# A nanobody against YaaA: loop replacements at one site

An aspartate sits in a loop just past a helix in YaaA, an S4 domain-containing protein from a Bacillota bacterium. With a nearby phenylalanine and a neighbouring strand, it forms the site that this nanobody covers. Nothing here is tested at the bench: all structures and effects on binding are computed.

Target: MSKEVKNIIIHTDYITLGQLLKFADVVMEGGEAKAYLASSKILVNGIEENRRGKKIRSGDTIELPEMVIQISHQ

Starting nanobody: QVQLQESGGGLVQAGGSLRLSCAASGSLSGDYRIGWYRQAPGKQRELLASITDGGFIKYADSVKDRFTISRDNAKNTVYLQINSLKPEDTAVYYCNSKLLISGSSIKEYWGQGTQVTVSS

Here is the predicted structure of the unmutated complex.
Amino acid sequence: MSKEVKNIIIHTDYITLGQLLKFADVVMEGGEAKAYLASSKILVNGIEENRRGKKIRSGDTIELPEMVIQISHQ
Amino acid sequence: QVQLQESGGGLVQAGGSLRLSCAASGSLSGDYRIGWYRQAPGKQRELLASITDGGFIKYADSVKDRFTISRDNAKNTVYLQINSLKPEDTAVYYCNSKLLISGSSIKEYWGQGTQVTVSS
């Protein structure tokens, strides 16, 4: 099955990967973000990423096991 | 500060519907997400649906065919239409907001909850 692609618009210069997971309701708490990243294959622009603090900016694409998130700036 | 007030809960027969309202007041601007959660006794709180200021919507798989989230920006109110209700939907339903304060900081607010009770 192809993954659902969803667009998230932000007004800030960036969102960290951990906060993006919380903001998109992939996890409920920041501590869950660390565990989620440790147990899942996450790609940022096609490159594997496991750091909660990775800065995500407009134009970035984040592939999760369950969905693809595309980031836009307002 | 954001204040959230849920309404629209109550007692309903199985198969019925309710529309829950989450009225937001205070400083709700910028990047934010309003979500609906529920918690039944002895269970963990679970996400049902959420909507961002930019229109990104997410549903839990368990409810995506029966629940619909919508927003009325003029009233600063987010709605959850809950249809085809079953006794297992009985829970306290909570409204939540997440505000992206900076790229590394989210401020979170919860409402008091509204009880939904579904009788067979």

Numbering is sequential along each chain, not by an antibody scheme. Every replacement is in the binder, and each trial builds on the running best.

## Contacts from the three loops

Trial 1 is D31A+Y32W+I106Q. D31 hydrogen-bonds to target H11, Y32 grazes target F23, and I106 rests on the target helix at Q19, K22 and F23. If these replacements are introduced, the predicted verdict for binding is impairment. Q106 hydrogen-bonds to target Q19 and W32 stays peripheral, but A31 loses its bonds to target H11, a plausible cost.

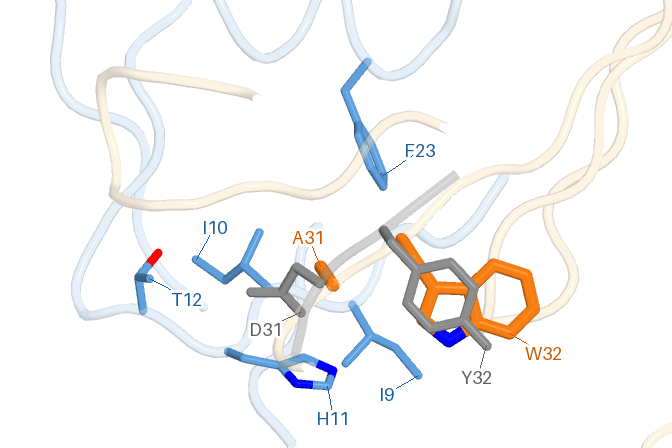
D31A and Y32W near target H11 and F23, with old side chains gray, new ones orange and target residues blue. In every panel, a dashed line is a polar contact in that particular model; the text counts only contacts that most of the models share.

Trial 2 is G30K+F56Y+S104D. G30 brushes target H11, F56 lies on target K6 and I8, and the S104 backbone bonds to target Q19. The trio probably leaves the binder holding the target more tightly, and it becomes the running best. K30 packs against target H11, Y56 hydrogen-bonds to the target A24 backbone, and D104 bonds to target Y14. Each adds a contact, so any of them may contribute.

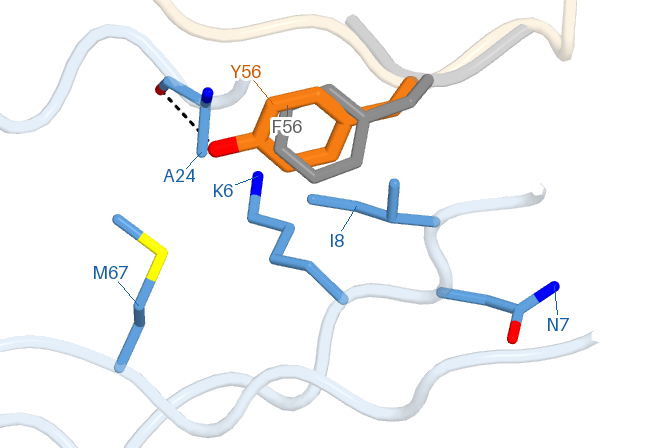
F56Y beside target K6, I8 and A24.

Trial 3 is R33E+S102A. R33 contacts target F23 and A24 and forms a salt bridge with target D25, while S102 skims target T12. Set against the running best, the variant is a far weaker predicted binder. No reliable pose emerges, perhaps because E33 brings a negative charge next to target D25.

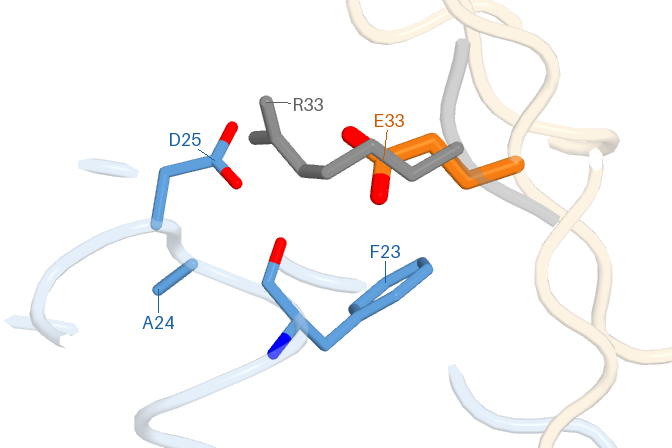
R33E beside target F23, A24 and D25.

Trial 4 is L100F+D104N. L100 nestles among target I10, T12, I15 and F23, and D104 bonds to target Y14 and Q19. Per the model, the pair probably lowers affinity sharply. The complex is too uncertain to read, but a rigid ring may overfill the space that leucine occupies.

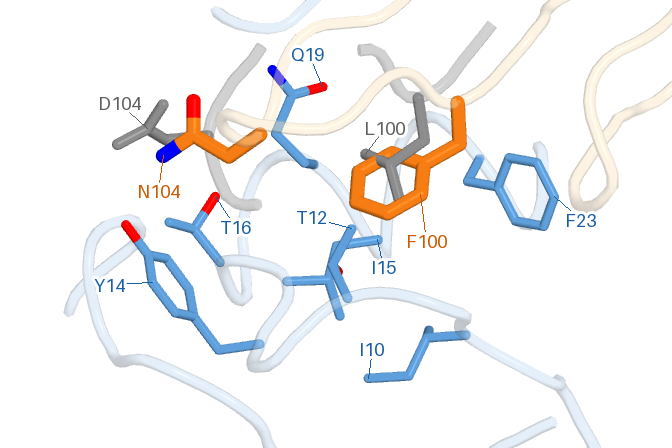
L100F and D104N near target I10, Y14, I15 and F23.

## The helix face

Trial 5 is I106M+E108T. I106 lies against target Q19 and F23, and E108 now has no lasting partner. With both replacements in place, the binder is predicted to outperform the running best, and it takes over. M106 keeps the same partners and T108 makes no stable contact, but binder K98 gains hydrogen bonds to the target backbone at K22 and M28. The benefit may be indirect, perhaps through removing a negative charge near target E29.

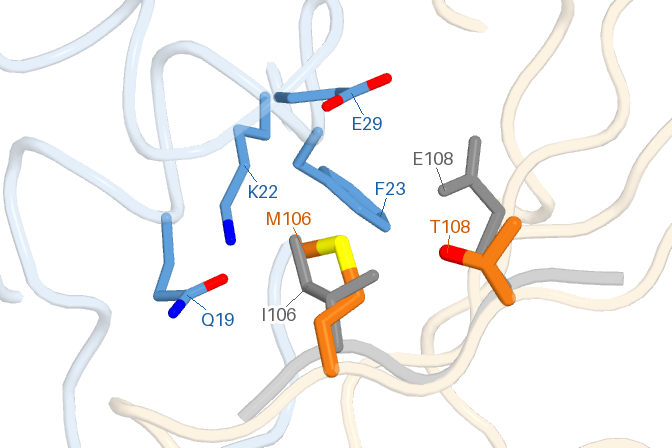
I106M and E108T near target Q19, K22, F23 and E29.

Trial 6 is T52S+M106I. Both old residues touch target F23, and M106 also meets target Q19. If this pair is introduced, the computed verdict is weaker binding. I106 adds contact with target K22, but S52 loses hold of target F23, and binder D31 and K98 each drop a bond to the target backbone. These losses may outweigh the gain here.

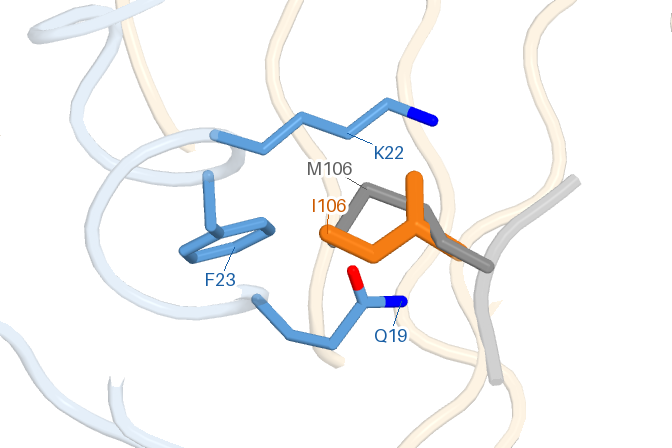
M106I against target Q19, K22 and F23.

Trial 7 is Y32F+R33N+M106H. All three old residues border target F23, with R33 also paired to target D25 and M106 touching target Q19. The combination is expected to leave the binder holding the target far less tightly. The model finds no convincing pose. Two polar side chains, N33 and H106, may be poor company for the target F23 ring.

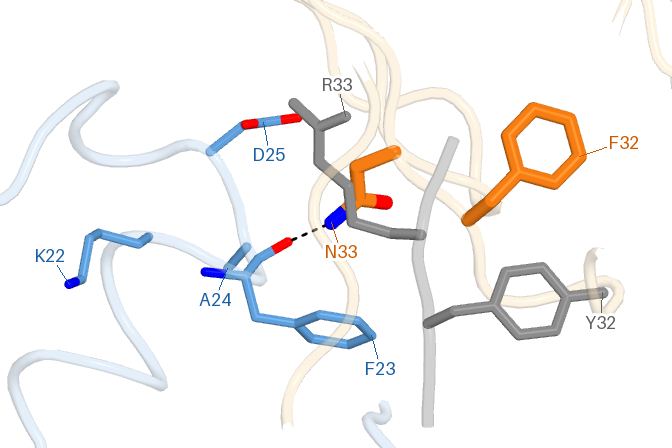
R33N and Y32F near target F23 and D25.

## Around target H11, F23 and D25

Trial 8 is D31I+K58H. D31 hydrogen-bonds to target H11 and T12, while K58 lies against target D25 and bonds to its backbone. This variant is a much weaker predicted binder than the running best. I31 touches target I9, I10, H11 and Q74, and H58 still meets target D25, but neither makes a hydrogen bond. Packing alone seems a poor substitute at 31, and histidine carries less positive charge than lysine.

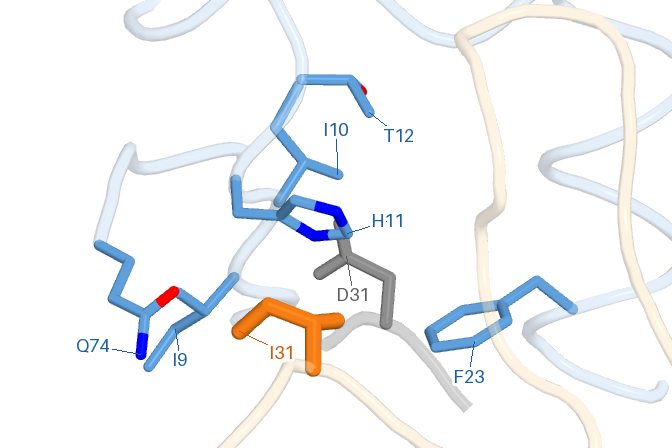
D31I among target I9, I10, H11 and Q74.

Trial 9 is S50R+Y56L+S105K. S50 hydrogen-bonds to target D25, Y56 covers target K6, I8 and A24, and S105 grazes target Q19. Per the model, these replacements probably cut affinity steeply. R50 forms a salt bridge with target D25 but approaches the positive target K6, L56 retains only target K6, and K105 stays marginal. Repulsion and lost aromatic packing likely outweigh the new bridge.

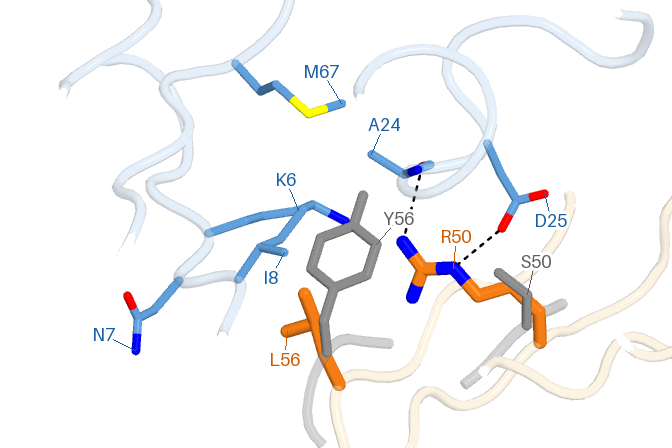
Y56L and S50R near target K6, I8, A24 and D25.

Trial 10 is R33V+T52S+M106I. The old residues all touch target F23, and R33 still bridges to target D25. With these in place, the binder outperforms the running best in the prediction, and all three are carried forward. V33 packs against target F23, binder K98 and L100 gain contact with that ring, S52 only brushes it, and I106 reaches target K22. R33V is the sole difference from trial 6, so it earns the credit in this background. A compact hydrophobic side chain probably lets its neighbours close around the ring, making the arginine's salt bridge dispensable.

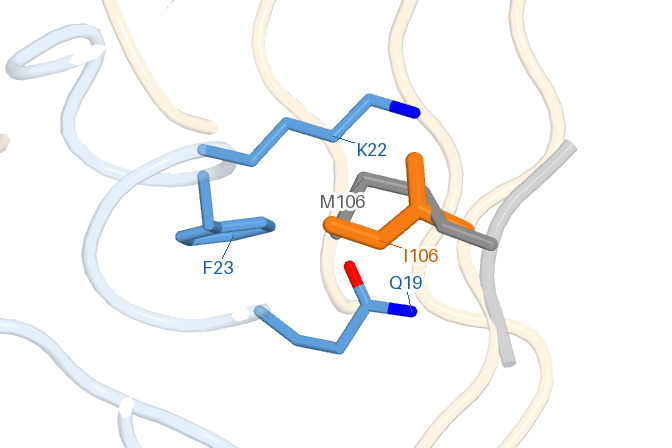
M106I beside target Q19, K22 and F23.

## CDR2 and the tip of CDR3

Trial 11 is D53N+D104T. D53 lightly touches target H11 and F23, and D104 bonds to target Y14 and Q19. If both are introduced, the predicted verdict is essentially no change, and the running best stays. N53 has no regular partner, while T104 rests against target Y14 and keeps the backbone bond to target Q19. Packing may compensate for the lost side-chain bond.

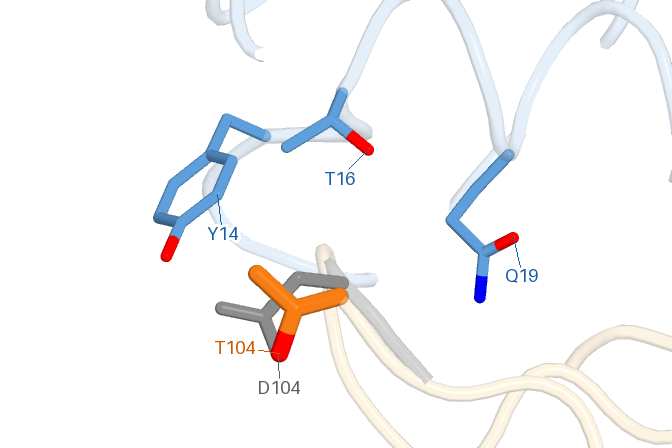
D104T near target Y14, T16 and Q19.

Trial 12 is K58I+D104S. K58 lies along target D25, and D104 again bonds to target Y14 and Q19. The pair probably leaves the binder gripping the target much less tightly. I58 scarcely reaches the target, S104 loses target Y14, and binder Y56 loses target A24. Removing a positive charge beside target D25 may unsettle this edge, though the serine could share the blame.

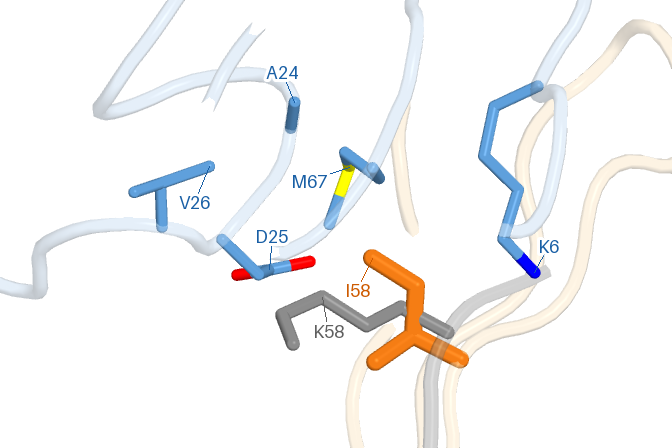
K58I near target K6, A24 and D25.

Trial 13 is G103Q+D104F+I106S. G103 pairs backbone to backbone with target T16, D104 bonds to target Y14 and Q19, and I106 covers the target helix. Against the running best, this is a far weaker predicted binder. Its placement is unresolved. The loop may need glycine's flexibility, and serine offers little hydrophobic surface to target F23.

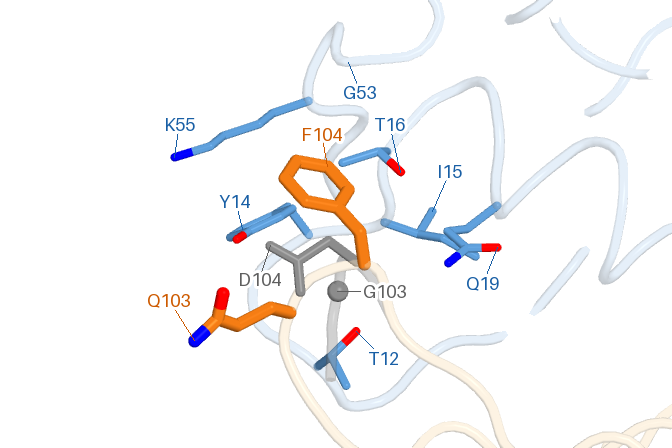
G103Q and D104F laid onto the earlier design's pose, near target Y14, T16 and Q19.

Trial 14 is K58S+K98Q+L100Y. Both lysines meet target D25, K98 through a salt bridge, and L100 fills the hydrophobic patch by target I15. Per the model, the set probably reduces affinity greatly. No trustworthy complex results. Losing both charges beside target D25 could explain this, as could another ring at 100.

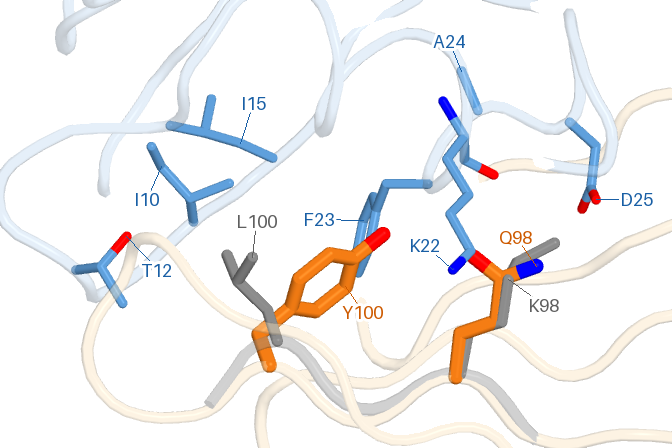
L100Y and K98Q laid onto the earlier design's pose, near target I15, F23 and D25.

## CDR1 at the strand's end

Trial 15 is D31E+Y32S+G103A. D31 bonds to target H11, Y32 skims target F23, and G103 bonds to target T16. With these in place, the binder is predicted to fall far short of the running best. The pose is uncertain. Glutamate keeps the charge but may overreach target H11, and alanine may strain the CDR3 turn.

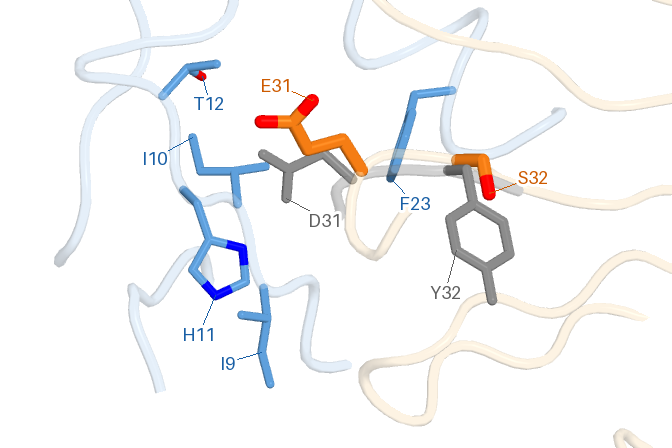
D31E and Y32S laid onto the earlier design's pose, near target H11 and F23.

Trial 16 is D31Q+G54M+K58W. D31 holds target H11, G54 brushes target I9, and K58 lies against target D25. If these are introduced, the computed verdict is severe impairment. Q31 bonds to the target backbone but not to the H11 side chain, M54 touches target Q74, and W58 meets target E4 and K6 instead of D25. Binder S50 also loses target D25, so the new contacts seem to displace more useful ones.

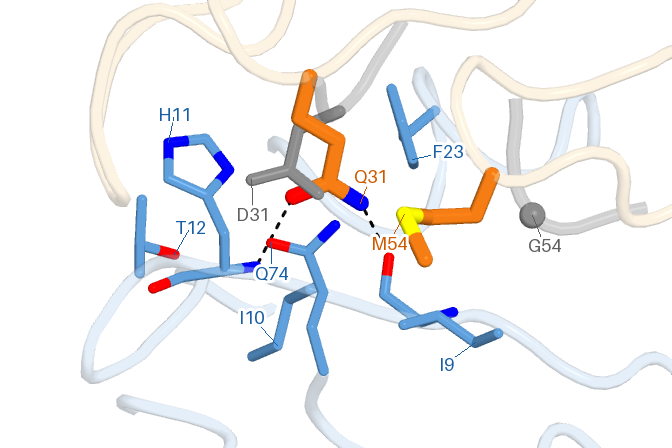
D31Q and G54M near target I9, H11 and Q74.

Trial 17 is D31W+K98L. D31 contacts target I10 and H11, while K98 packs against target K22 and F23 and bridges to target D25. The pair is expected to leave the binder far less tightly bound. No dependable pose appears, plausibly because two polar anchors go at once.

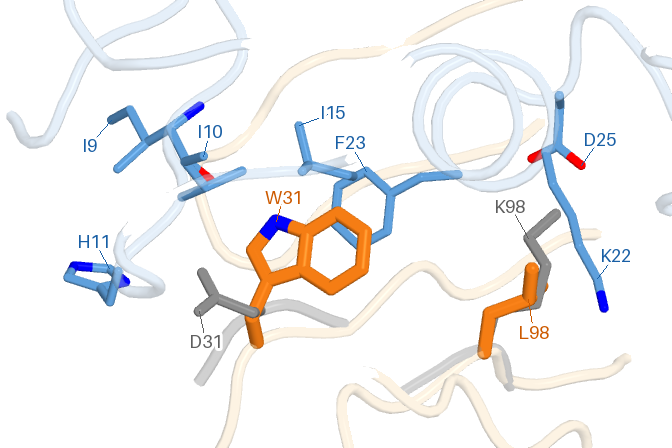
D31W and K98L laid onto the earlier design's pose, near target H11, F23 and D25.

## What the target asks of a binder

The overall best is the trial 10 design, predicted to bind far better than the start. It carries G30K+R33V+T52S+F56Y+S104D+E108T, with isoleucine restored at 106.

Final nanobody: QVQLQESGGGLVQAGGSLRLSCAASGSLSKDYVIGWYRQAPGKQRELLASISDGGYIKYADSVKDRFTISRDNAKNTVYLQINSLKPEDTAVYYCNSKLLISGDSIKTYWGQGTQVTVSS

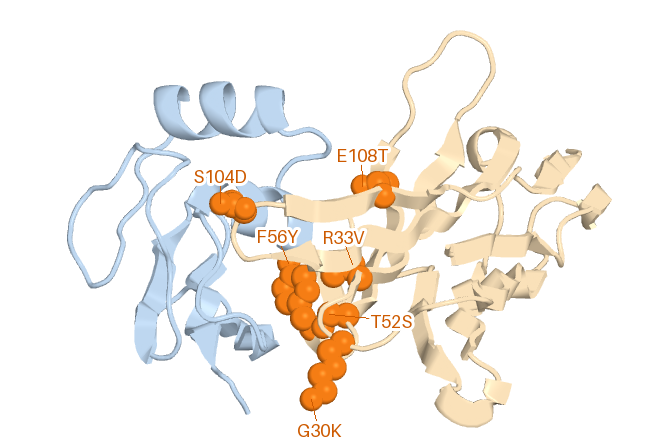
The whole final complex, with the target pale blue, the binder pale orange and side chains that differ from the start as orange spheres.

The predictions favor aliphatic side chains around target F23: binder V33, L100 and I106, with methionine also workable at 106. Around target D25 they favor binder K58 and K98, with hydrogen bonds from Y37 and S50. The edges are held by binder D31 at target H11, Y56 at target K6, I8 and A24, G103 at target T16, and aspartate or threonine at 104 against target Y14.

They disfavor acidic or small polar residues at 33, rings at 100, arginine at 50 alongside a lost ring at 56, and any tested replacement of D31, K58, K98 or G103. These warnings are inferences, since each comes from variants with several changes.